# Antibody Fv design against an Enterococcus mRNA interferase

The target is an mRNA interferase from Enterococcus, or possibly one domain of it: MVRQGDILFIDLNPTKGNEMAKKRPCVVVSNDYYNKSFNTVLVMPISSSKKYLEEKFVRSNAFQTVTETQKSKVQGTILCQHIRSVDLLHRSNLEVVDTVTAEMKERLSEITKYFF

The starting Fv, with residues numbered sequentially along each chain: VH: EVQLQESGPSLVKPSQTLSLTCSVTGDNVEYQVWSWIRKFPGNKLEYMGYITYEGEKGYHPSLKSRISITRDTSKNQYYLQLNSVTTEDTATYYCASGNLIVWGAGTTVTVSS VL: DIVLTQSPATLSVTPGDSVSLSCRASQSVKNNLHWYQQKSHESPRLLIKYASTLMSGIPSRFSGSGSGTDFTLSINSVETEDFGMYFCQQNYGELPTFGGGTKLEIK

Structure prediction before any mutation:
Amino acid sequence: MVRQGDILFIDLNPTKGNEMAKKRPCVVVSNDYYNKSFNTVLVMPISSSKKYLEEKFVRSNAFQTVTETQKSKVQGTILCQHIRSVDLLHRSNLEVVDTVTAEMKERLSEITKYFF
Amino acid sequence: EVQLQESGPSLVKPSQTLSLTCSVTGDNVEYQVWSWIRKFPGNKLEYMGYITYEGEKGYHPSLKSRISITRDTSKNQYYLQLNSVTTEDTATYYCASGNLIVWGAGTTVTVSS
Amino acid sequence: DIVLTQSPATLSVTPGDSVSLSCRASQSVKNNLHWYQQKSHESPRLLIKYASTLMSGIPSRFSGSGSGTDFTLSINSVETEDFGMYFCQQNYGELPTFGGGTKLEIK
């Protein structure tokens, strides 16, 4: 069972335009009740691009630099504005490879409130 | 637990291509950023380059014309190829995770006639 | 390229001494500066990440400080197992770079 804060590799293809593409790590941001109740989950993709270390991105809550994870396996920047509903069964092998820290999980939850 | 092991020749002649393999166990090579680093005689470390989980690559500017980093997900390995070597390429070569937490044991390569 | 300059190149001390190792970056790396120890015939070992965060399993006598361009690794009461090379490493720029190293040796 996938939980809020879990990181999985998800095939985001196909996409159009400025949508995030490719197989990449994504963090589950939907809560555990939602994840248990529905066949899709809400995720935010992670990018390894170092351009997101530039000041204009670091100052924005939409870009969350990953400095620590529970297993220290995943690095990059969480692109919060690319939040997406995905079917994990059909877009992943359901392998949880890492989990964000409790602090980051709470921060991402707070950030989603700013979209609405 | 993640383990990395370098393999390849210990002696390479000048002008030849150095080819090294990093075998990854305890993790999927597709799921991480992977690096090559070398330590010269005199204890100087040089970051050579990386391959990301998206398949993007970055190389040290002085090596760009002769370096290639690739991976093979079916073998769970990634590779270093360094063309046209000289004696200045004599070093201990390490594979490492992209966050530079997990390192292989290193393999010493001597470039000599 | 972000150049990291470490000083001193060699630091000779007696076990029990407290020491500080310096790393200066050619431009700001914010807190994206990390410290490694490498003993003879071993791979580098990460001691401190992000300037001041001690890695699990590293003795508390190690600490790090600084931000921007000036960073310090401190060892309070050096033990015999601490002798070896120490490298700083930045991961802010396009590519990681390492400092030239400080050799911590017994006086």
């Amino acid at each position: 069972m996938v939980r809020q804060g879990d990181i999985l590799f998800i095939d985001l293809n196909p996409t159009k335009g400025n949508e995030m593409a490719k197989k990449r790590p994504c963090v589950v941001v939907s809560n555990d009740y939602y994840n248990k109740s529905f066949n899709t989950v809400l995720v935010m993709p992670i990018s390894s691009s170092k351009k997101y270390l530039e000041e204009k991105f670091v100052r924005s809550n939409a870009f969350q630099t990953v400095t620590e994870t529970q297993k220290s396996k995943v690095q990059g920047t969480i692109l919060c504005q690319h939040i997406r509903s995905v079917d994990l069964l059909h877009r992943s092998n359901l392998e949880v490879v890492d989990t964000v820290t409790a602090e980051m999980k709470e921060r991402l939850s707070e950030i989603t409130k700013y979209f609405f | 637990e993640v383990q990395l092991q370098e393999s390849g020749p210990s002696l390479v002649k000048p002008s030849q291509t150095l080819s090294l393999t990093c075998s990854v166990t305890g993790d999927n090579v597709e799921y991480q950023v992977w690096s090559w680093i070398r330590k010269f005689p005199g204890n100087k470390l040089e970051y050579m380059g990386y391959i990301t989980y998206e398949g993007e690559k970055g190389y040290h500017p002085s090596l760009k014309s002769r370096i290639s980093i690739t991976r093979d997900t079916s073998k769970n390995q990634y590779y270093l190829q360094l063309n046209s070597v000289t004696t200045e390429d004599t070093a201990t070569y390490y594979c490492a995770s992209g966050n530079l937490i997990v390192w292989g044991a290193g393999t010493t390569v001597t470039v000599s006639s | 390229d972000i150049v990291l300059t470490q000083s001193p190149a060699t630091l000779s001390v007696t076990p029990g001494d407290s020491v500080s190792l310096s790393c200066r970056a050619s431009q700001s790396v914010k807190n994206n500066l990390h410290w490694y120890q490498q003993k003879s015939h071993e791979s580098p070992r990460l001691l401190i990440k992000y300037a001041s965060t001690l890695m699990s399993g590293i003795p508390s006598r190690f600490s790090g400080s600084g931000s921007g361009t000036d960073f310090t690794l401190s060892i309070n009461s050096v033990e015999t197992e601490d002798f070896g090379m120490y490298f700083c490493q930045q991961n802010y720029g396009e590519l990681p770079t390492f400092g030239g190293g400080t050799k911590l040796e017994i006086k």

All structures and effects here are computed rather than measured, with each effect drawn from a comparison of predicted interfaces.

## Step 1

Heavy-chain I to E at position 101 (CDR-H3) is combined with light-chain N to Y at position 32 (CDR-L1), and predicted binding is greatly improved. Light-chain N32 only grazes target L53, whereas Y32 packs against it, a natural pairing of aromatic ring and leucine. Heavy-chain I101 brushes target S72, and E101 has no stable contact. New hydrogen bonds also link heavy-chain Y31 to target E95 and light-chain K30 to the target L53 backbone. Neither change is tested alone, and both enter the parent sequence.

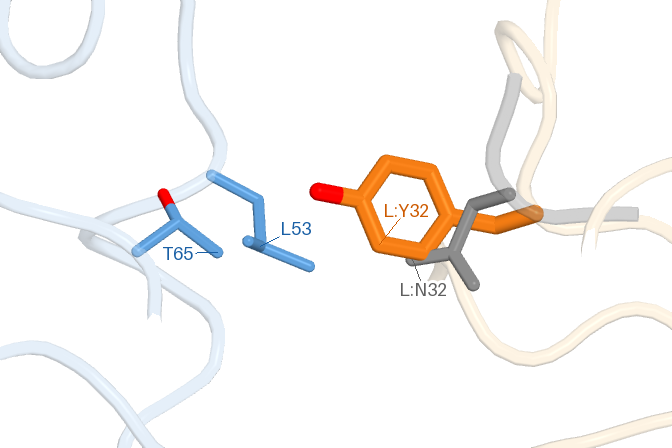
Light-chain N to Y at position 32 beside target L53 and T65, with the old side chain gray, the new one orange and target residues blue. These views use one predicted model apiece and draw its polar contacts as dashes; some don't hold up in repeat predictions, and the text doesn't count them.

## Step 2

The light chain takes Y to M at position 32 and N to E at position 91 (CDR-L3). The pair is computed to be highly unfavorable. In the parent sequence, light-chain Y32 lies against target L53 and light-chain N91 hydrogen-bonds to target K50. Glutamate might seem a good partner for that lysine, but the variant cannot be placed reliably, so its contacts are unknown.

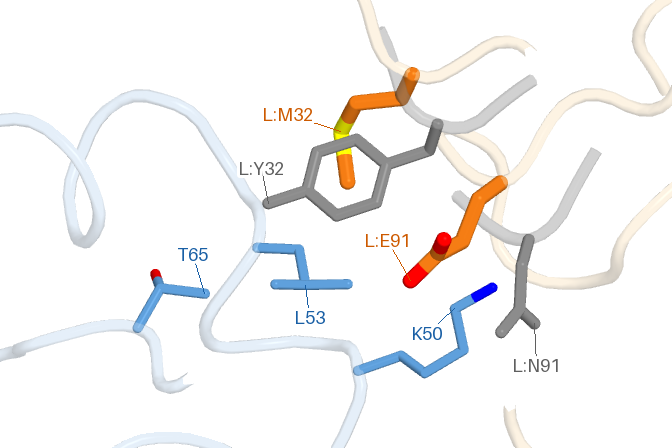
Light-chain N to E at position 91 and Y to M at position 32, with target K50, L53 and T65.

## Step 3

With heavy-chain E to A at position 30 (CDR-H1) and light-chain Y to I at position 32, predicted binding is reduced. Heavy-chain E30 lies along target K23 and forms a salt bridge with it, while the short, neutral A30 merely skims target F9. Light-chain I32 hardly reaches target L53, and the hydrogen bond from light-chain K30 to the L53 backbone disappears. Either weakened patch could account for the result.

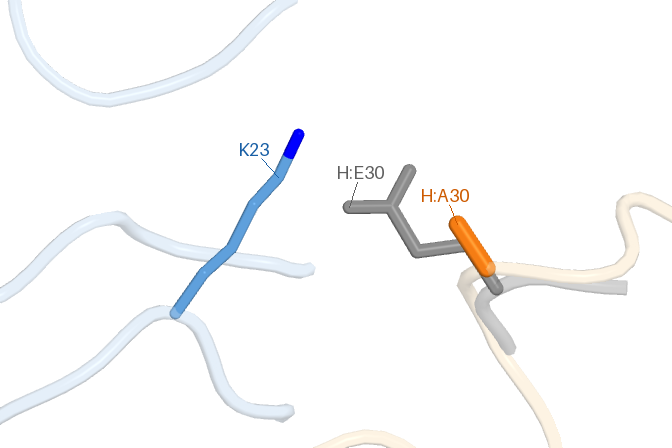
Heavy-chain E to A at position 30, with target K23.

## Step 4

Light-chain N to G at position 91 and E to I at position 94, both in CDR-L3, leave predicted binding sharply reduced. No dependable model of the complex emerges. In the parent sequence, light-chain N91 hydrogen-bonds to target K50 and light-chain E94 sits at the edge of that lysine, so the changes remove a polar partner and a negative charge from around it.

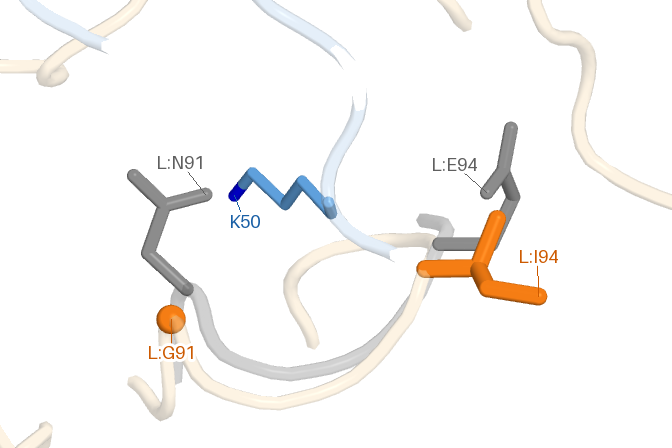
Light-chain N to G at position 91 and E to I at position 94, with target K50.

## Step 5

On its own, light-chain N to G at position 91 is computed to be unfavorable. Glycine still hydrogen-bonds to target K50 through its backbone, but this apparently does not make up for the asparagine, perhaps because the loop becomes more flexible. The loss is milder than in step 4, which suggests that the isoleucine at light-chain position 94 adds to the cost there.

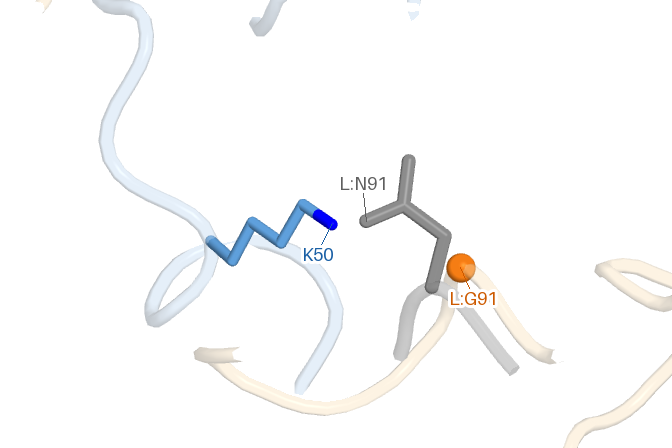
Light-chain N to G at position 91, with target K50.

## Step 6

Predicted binding is reduced by heavy-chain T to S at position 52 (CDR-H2) together with light-chain Y to R at position 92 (CDR-L3). Heavy-chain S52 hydrogen-bonds to target S48, where threonine packs against it. Light-chain R92 gives up the tyrosine's contact with target L53 for a salt bridge to target E55.

Heavy-chain E30 also stops packing against target K23, and the hydrogen bonds from light-chain K30 to target L53 and from light-chain G93 to target K50 are lost. The new polar contacts seem not to repay these losses.

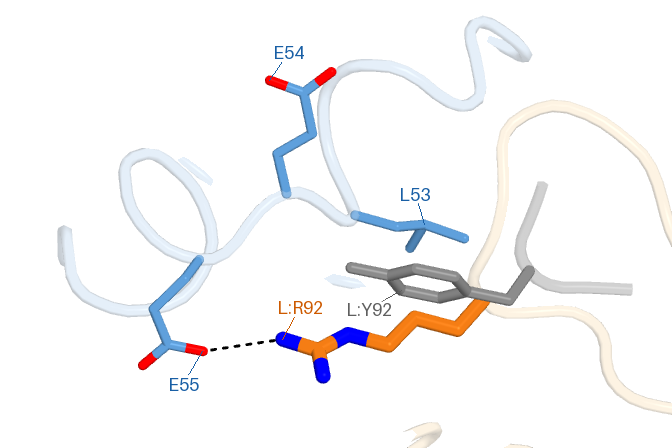
Light-chain Y to R at position 92, with target L53, E54 and E55.

## Step 7

Heavy-chain E to M at position 54 (CDR-H2) is computed to be strongly unfavorable. The glutamate packs against target R24, forms a salt bridge with it, and hydrogen-bonds to both the backbone and side chain of target S48. Methionine keeps only the packing, which suggests that this site needs the carboxylate.

Heavy-chain D27 picks up packing and a salt bridge with target K73. However, heavy-chain E30 and T52 no longer pack against target K23 and S48, respectively, and heavy-chain Y31 loses its hydrogen bond to target E95.

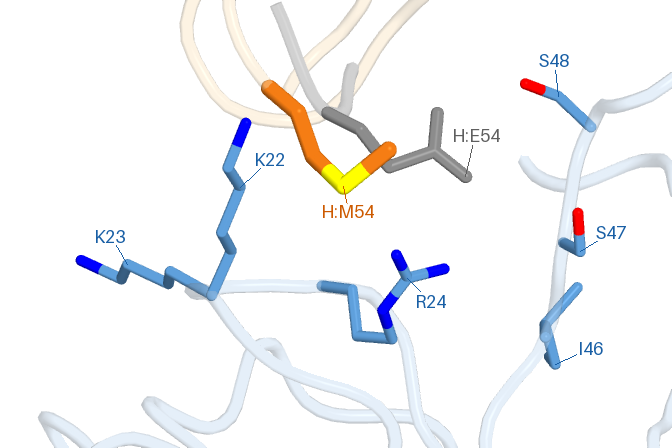
Heavy-chain E to M at position 54, with target residues including R24 and S48.

## Step 8

When heavy-chain Y to Q at position 53 (CDR-H2) accompanies light-chain Y to V at position 92, predicted binding is much reduced. Heavy-chain Y53 rests on target F9, P25 and S48 and hydrogen-bonds to the backbone of target S48 and Q75, while light-chain Y92 covers target L53. Both replacements give up a broad ring, but the variant's placement is too uncertain to show which matters more.

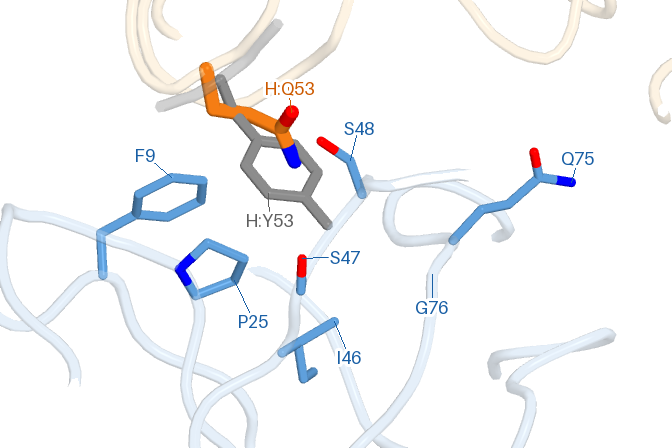
Heavy-chain Y to Q at position 53, with target residues including F9, P25, S48 and Q75.

## Step 9

Heavy-chain E to Y at position 30 and light-chain K to T at position 30 (CDR-L1) are computed to be very unfavorable together. Heavy-chain Y30 packs against target F9 and K23 but cannot form the glutamate's salt bridge. Light-chain T30 makes no lasting contact, whereas lysine reaches both the target L53 backbone and target E55. A charge pair is lost on each chain, and the added aromatic contact apparently cannot compensate.

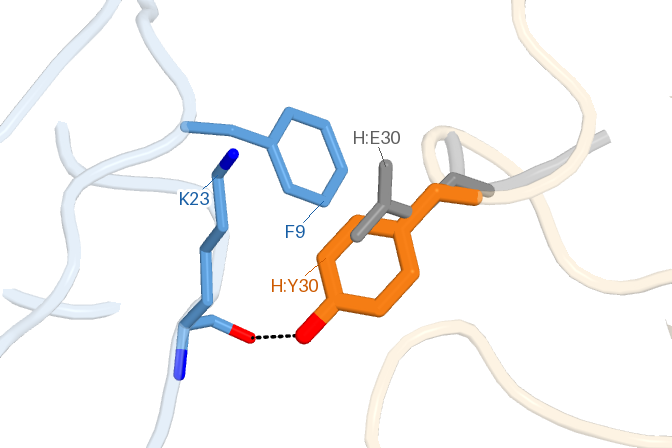
Heavy-chain E to Y at position 30, with target F9 and K23.

## Step 10

After heavy-chain Y to I at position 53, predicted binding is greatly reduced, and the complex has no reliable arrangement. Isoleucine is hydrophobic, but it lacks both the flat ring that suits target F9 and P25 and any polar group for the target backbone at S48 and Q75. Hydrophobicity alone seems insufficient here.

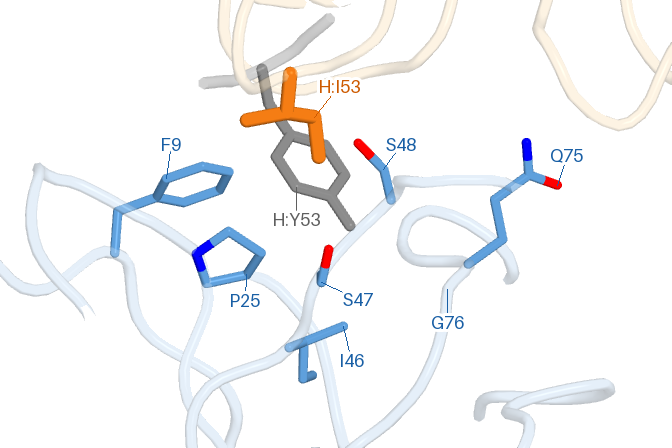
Heavy-chain Y to I at position 53, with target residues including F9, P25, S48 and Q75.

## Step 11

Light-chain P to S at position 96 (CDR-L3) is computed to be favorable and joins the parent sequence. Proline and serine each make only marginal contact with target K50, so the contacts do not explain the gain. One possibility is that removing proline's backbone constraint lets the loop settle better.

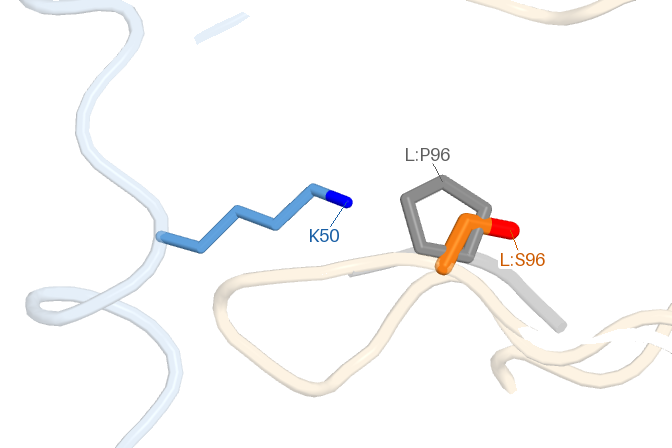
Light-chain P to S at position 96, with target K50.

## Step 12

The heavy chain receives E to D at position 54 and N to D at position 99 (CDR-H3), and predicted binding is severely reduced. The variant has no trustworthy placement. Aspartate keeps the charge of heavy-chain E54 but may be too short to engage both target R24 and S48. Heavy-chain N99 only brushes target Q75, though a new charge there could also contribute.

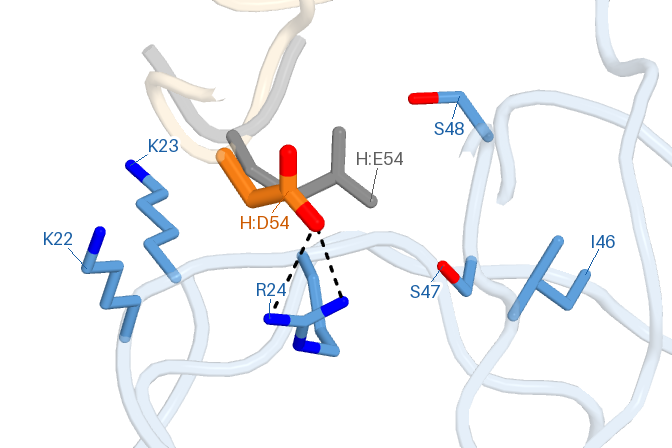
Heavy-chain E to D at position 54, with target residues including R24 and S48.

## Step 13

Pairing heavy-chain Y to F at position 53 with light-chain E to F at position 94 is computed to be highly unfavorable, and leaves the binding geometry unresolved. Heavy-chain Y53 now packs against target S47 as well as F9, P25 and S48. Phenylalanine keeps the ring but lacks the hydroxyl available for hydrogen bonding. Because light-chain F94 also replaces an acid near target K50, the hydroxyl's value is not isolated.

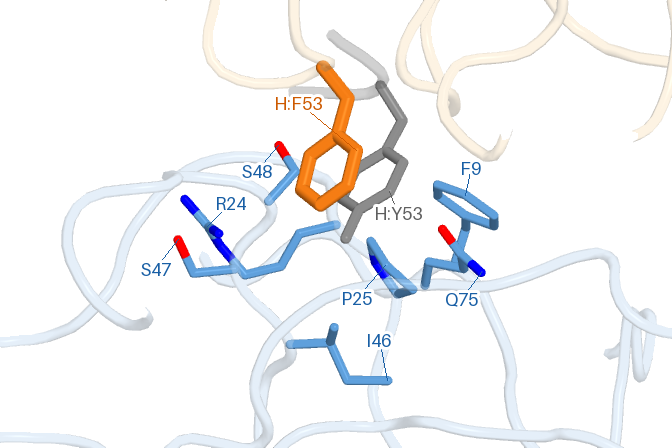
Heavy-chain Y to F at position 53, with target residues including F9, P25, S47, S48 and Q75.

## Step 14

For heavy-chain E to L at position 30 plus E to Q at position 56 (CDR-H2), predicted binding is reduced. The parent glutamates form salt bridges with target K23 and K22, respectively. Heavy-chain L30 is left grazing target F9, and heavy-chain Q56 scarcely meets target K22. These adjacent lysines appear to prefer acidic partners, although the two changes cannot be weighed separately.

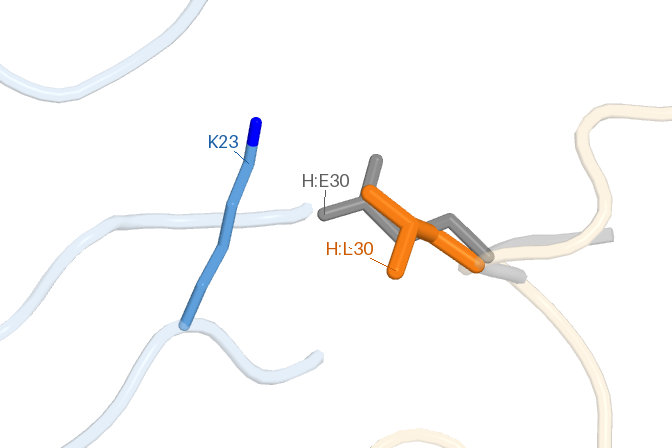
Heavy-chain E to L at position 30, with target K23.

## Step 15

Light-chain E to W at position 94 leaves predicted binding far below that of the parent sequence, with no credible model of the complex. The glutamate has only slight contact with target K50, so direct contacts do not explain so large a loss. Together with steps 4 and 13, the result suggests that a bulky nonpolar residue disturbs either the loop or the charge balance near this lysine.

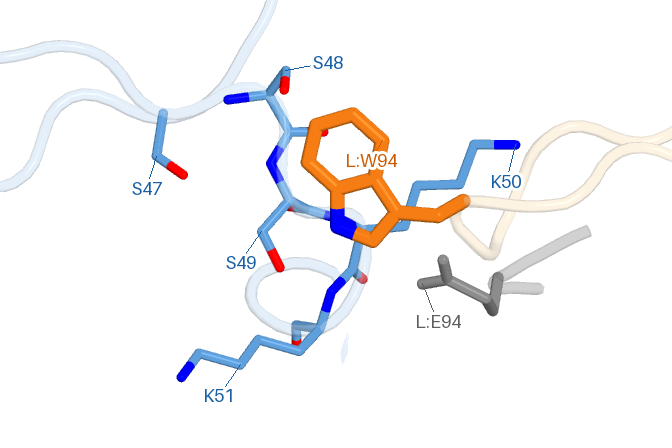
Light-chain E to W at position 94, laid onto the parent sequence's pose, with target S47, S48, S49, K50 and K51.

## Step 16

With heavy-chain E to D at position 56 and light-chain K to R at position 30, predicted binding is improved. Heavy-chain D56 preserves the salt bridge to target K22. Light-chain R30 keeps the hydrogen bond to the target L53 backbone and trades the salt bridge with target E55 for packing against target V58. Arginine's broader end group may suit this helical surface, but neither change is tested alone. Both are carried into the parent sequence.

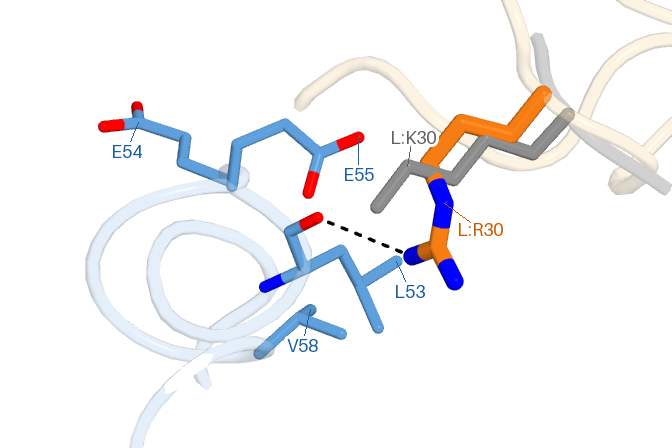
Light-chain K to R at position 30, with target L53, E54, E55 and V58.

## Step 17

Heavy-chain Y to K at position 53 is computed to be strongly unfavorable, and the Fv cannot be positioned with confidence. Lysine can donate hydrogen bonds, but its flexible, charged side chain is probably a poor substitute for a ring lying against target F9 and P25.

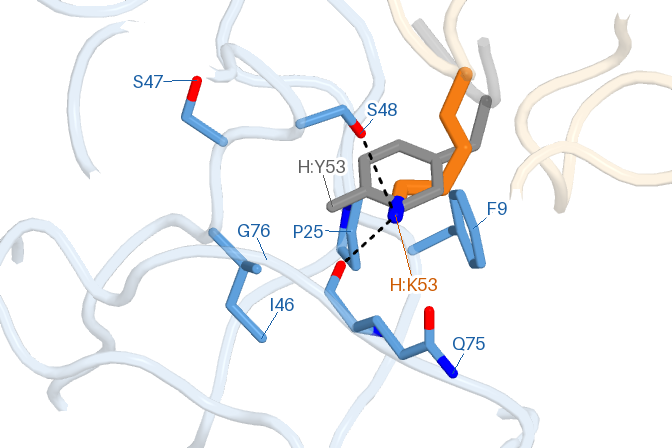
Heavy-chain Y to K at position 53, with target residues including F9, P25, S48 and Q75.

## Step 18

Predicted binding is heavily reduced by heavy-chain Y to V at position 53, again without a reliable complex. Valine is probably too small to span target F9, P25, S47 and S48, and its side chain cannot hydrogen-bond. Like isoleucine and lysine, it points to a need for tyrosine's combination of ring and polar tip.

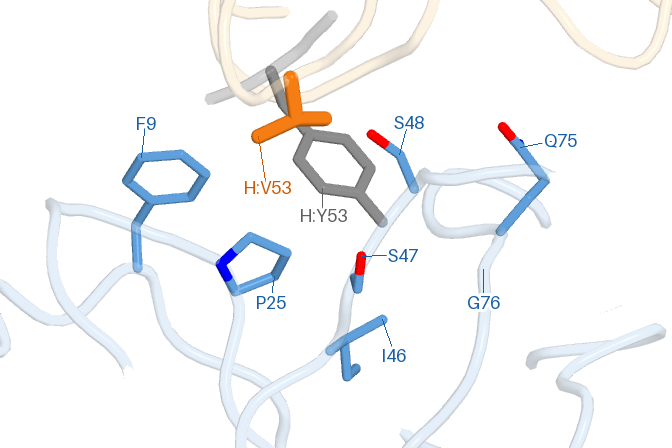
Heavy-chain Y to V at position 53, with target residues including F9, P25, S47, S48 and Q75.

## Final design and what the predictions favor

The best design overall comes from step 16: VH: EVQLQESGPSLVKPSQTLSLTCSVTGDNVEYQVWSWIRKFPGNKLEYMGYITYEGDKGYHPSLKSRISITRDTSKNQYYLQLNSVTTEDTATYYCASGNLEVWGAGTTVTVSS VL: DIVLTQSPATLSVTPGDSVSLSCRASQSVRNYLHWYQQKSHESPRLLIKYASTLMSGIPSRFSGSGSGTDFTLSINSVETEDFGMYFCQQNYGELSTFGGGTKLEIK

It differs from the start by heavy-chain D56 and E101 and light-chain R30, Y32 and S96. Its interface is modelled with confidence, and predicted binding is greatly improved over the starting Fv.

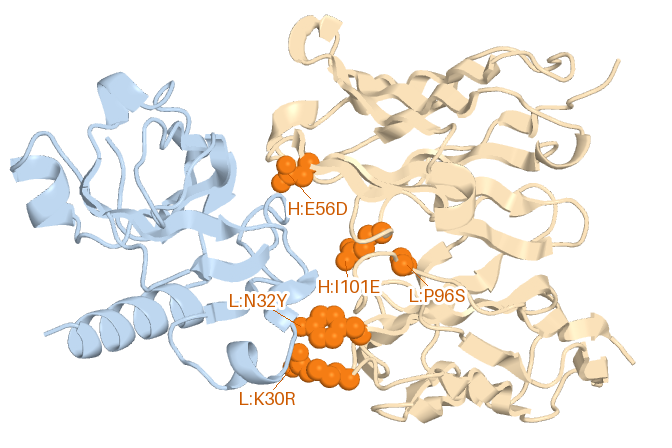
The whole final complex, with the target pale blue, the Fv pale orange and the side chains that differ from the start as orange spheres.

The predictions favor a heavy chain anchored by CDR-H2. Heavy-chain Y53 covers target F9 and P25 and hydrogen-bonds to the target backbone, while heavy-chain E54 joins target R24 and S48. Acids at heavy-chain positions 30 and 56 complement target K23 and K22, with aspartate acceptable at 56. Heavy-chain Y31, never varied, adds contacts with target F9, E95 and V97.

On the light chain, the favored designs place tyrosines at positions 32 and 92 against target L53, with a long basic residue at position 30 reaching its backbone. Around target K50, they keep light-chain N91, G93 and E94, the last making a backbone hydrogen bond to it in the final design. Serine is preferred to proline at light-chain position 96.

The clearest things to avoid, according to single changes, are isoleucine, valine or lysine at heavy-chain position 53, methionine at heavy-chain position 54, tryptophan at light-chain position 94 and, less severely, glycine at light-chain position 91. Paired changes also argue against removing the acids that face the target's lysines or the rings that cover target L53.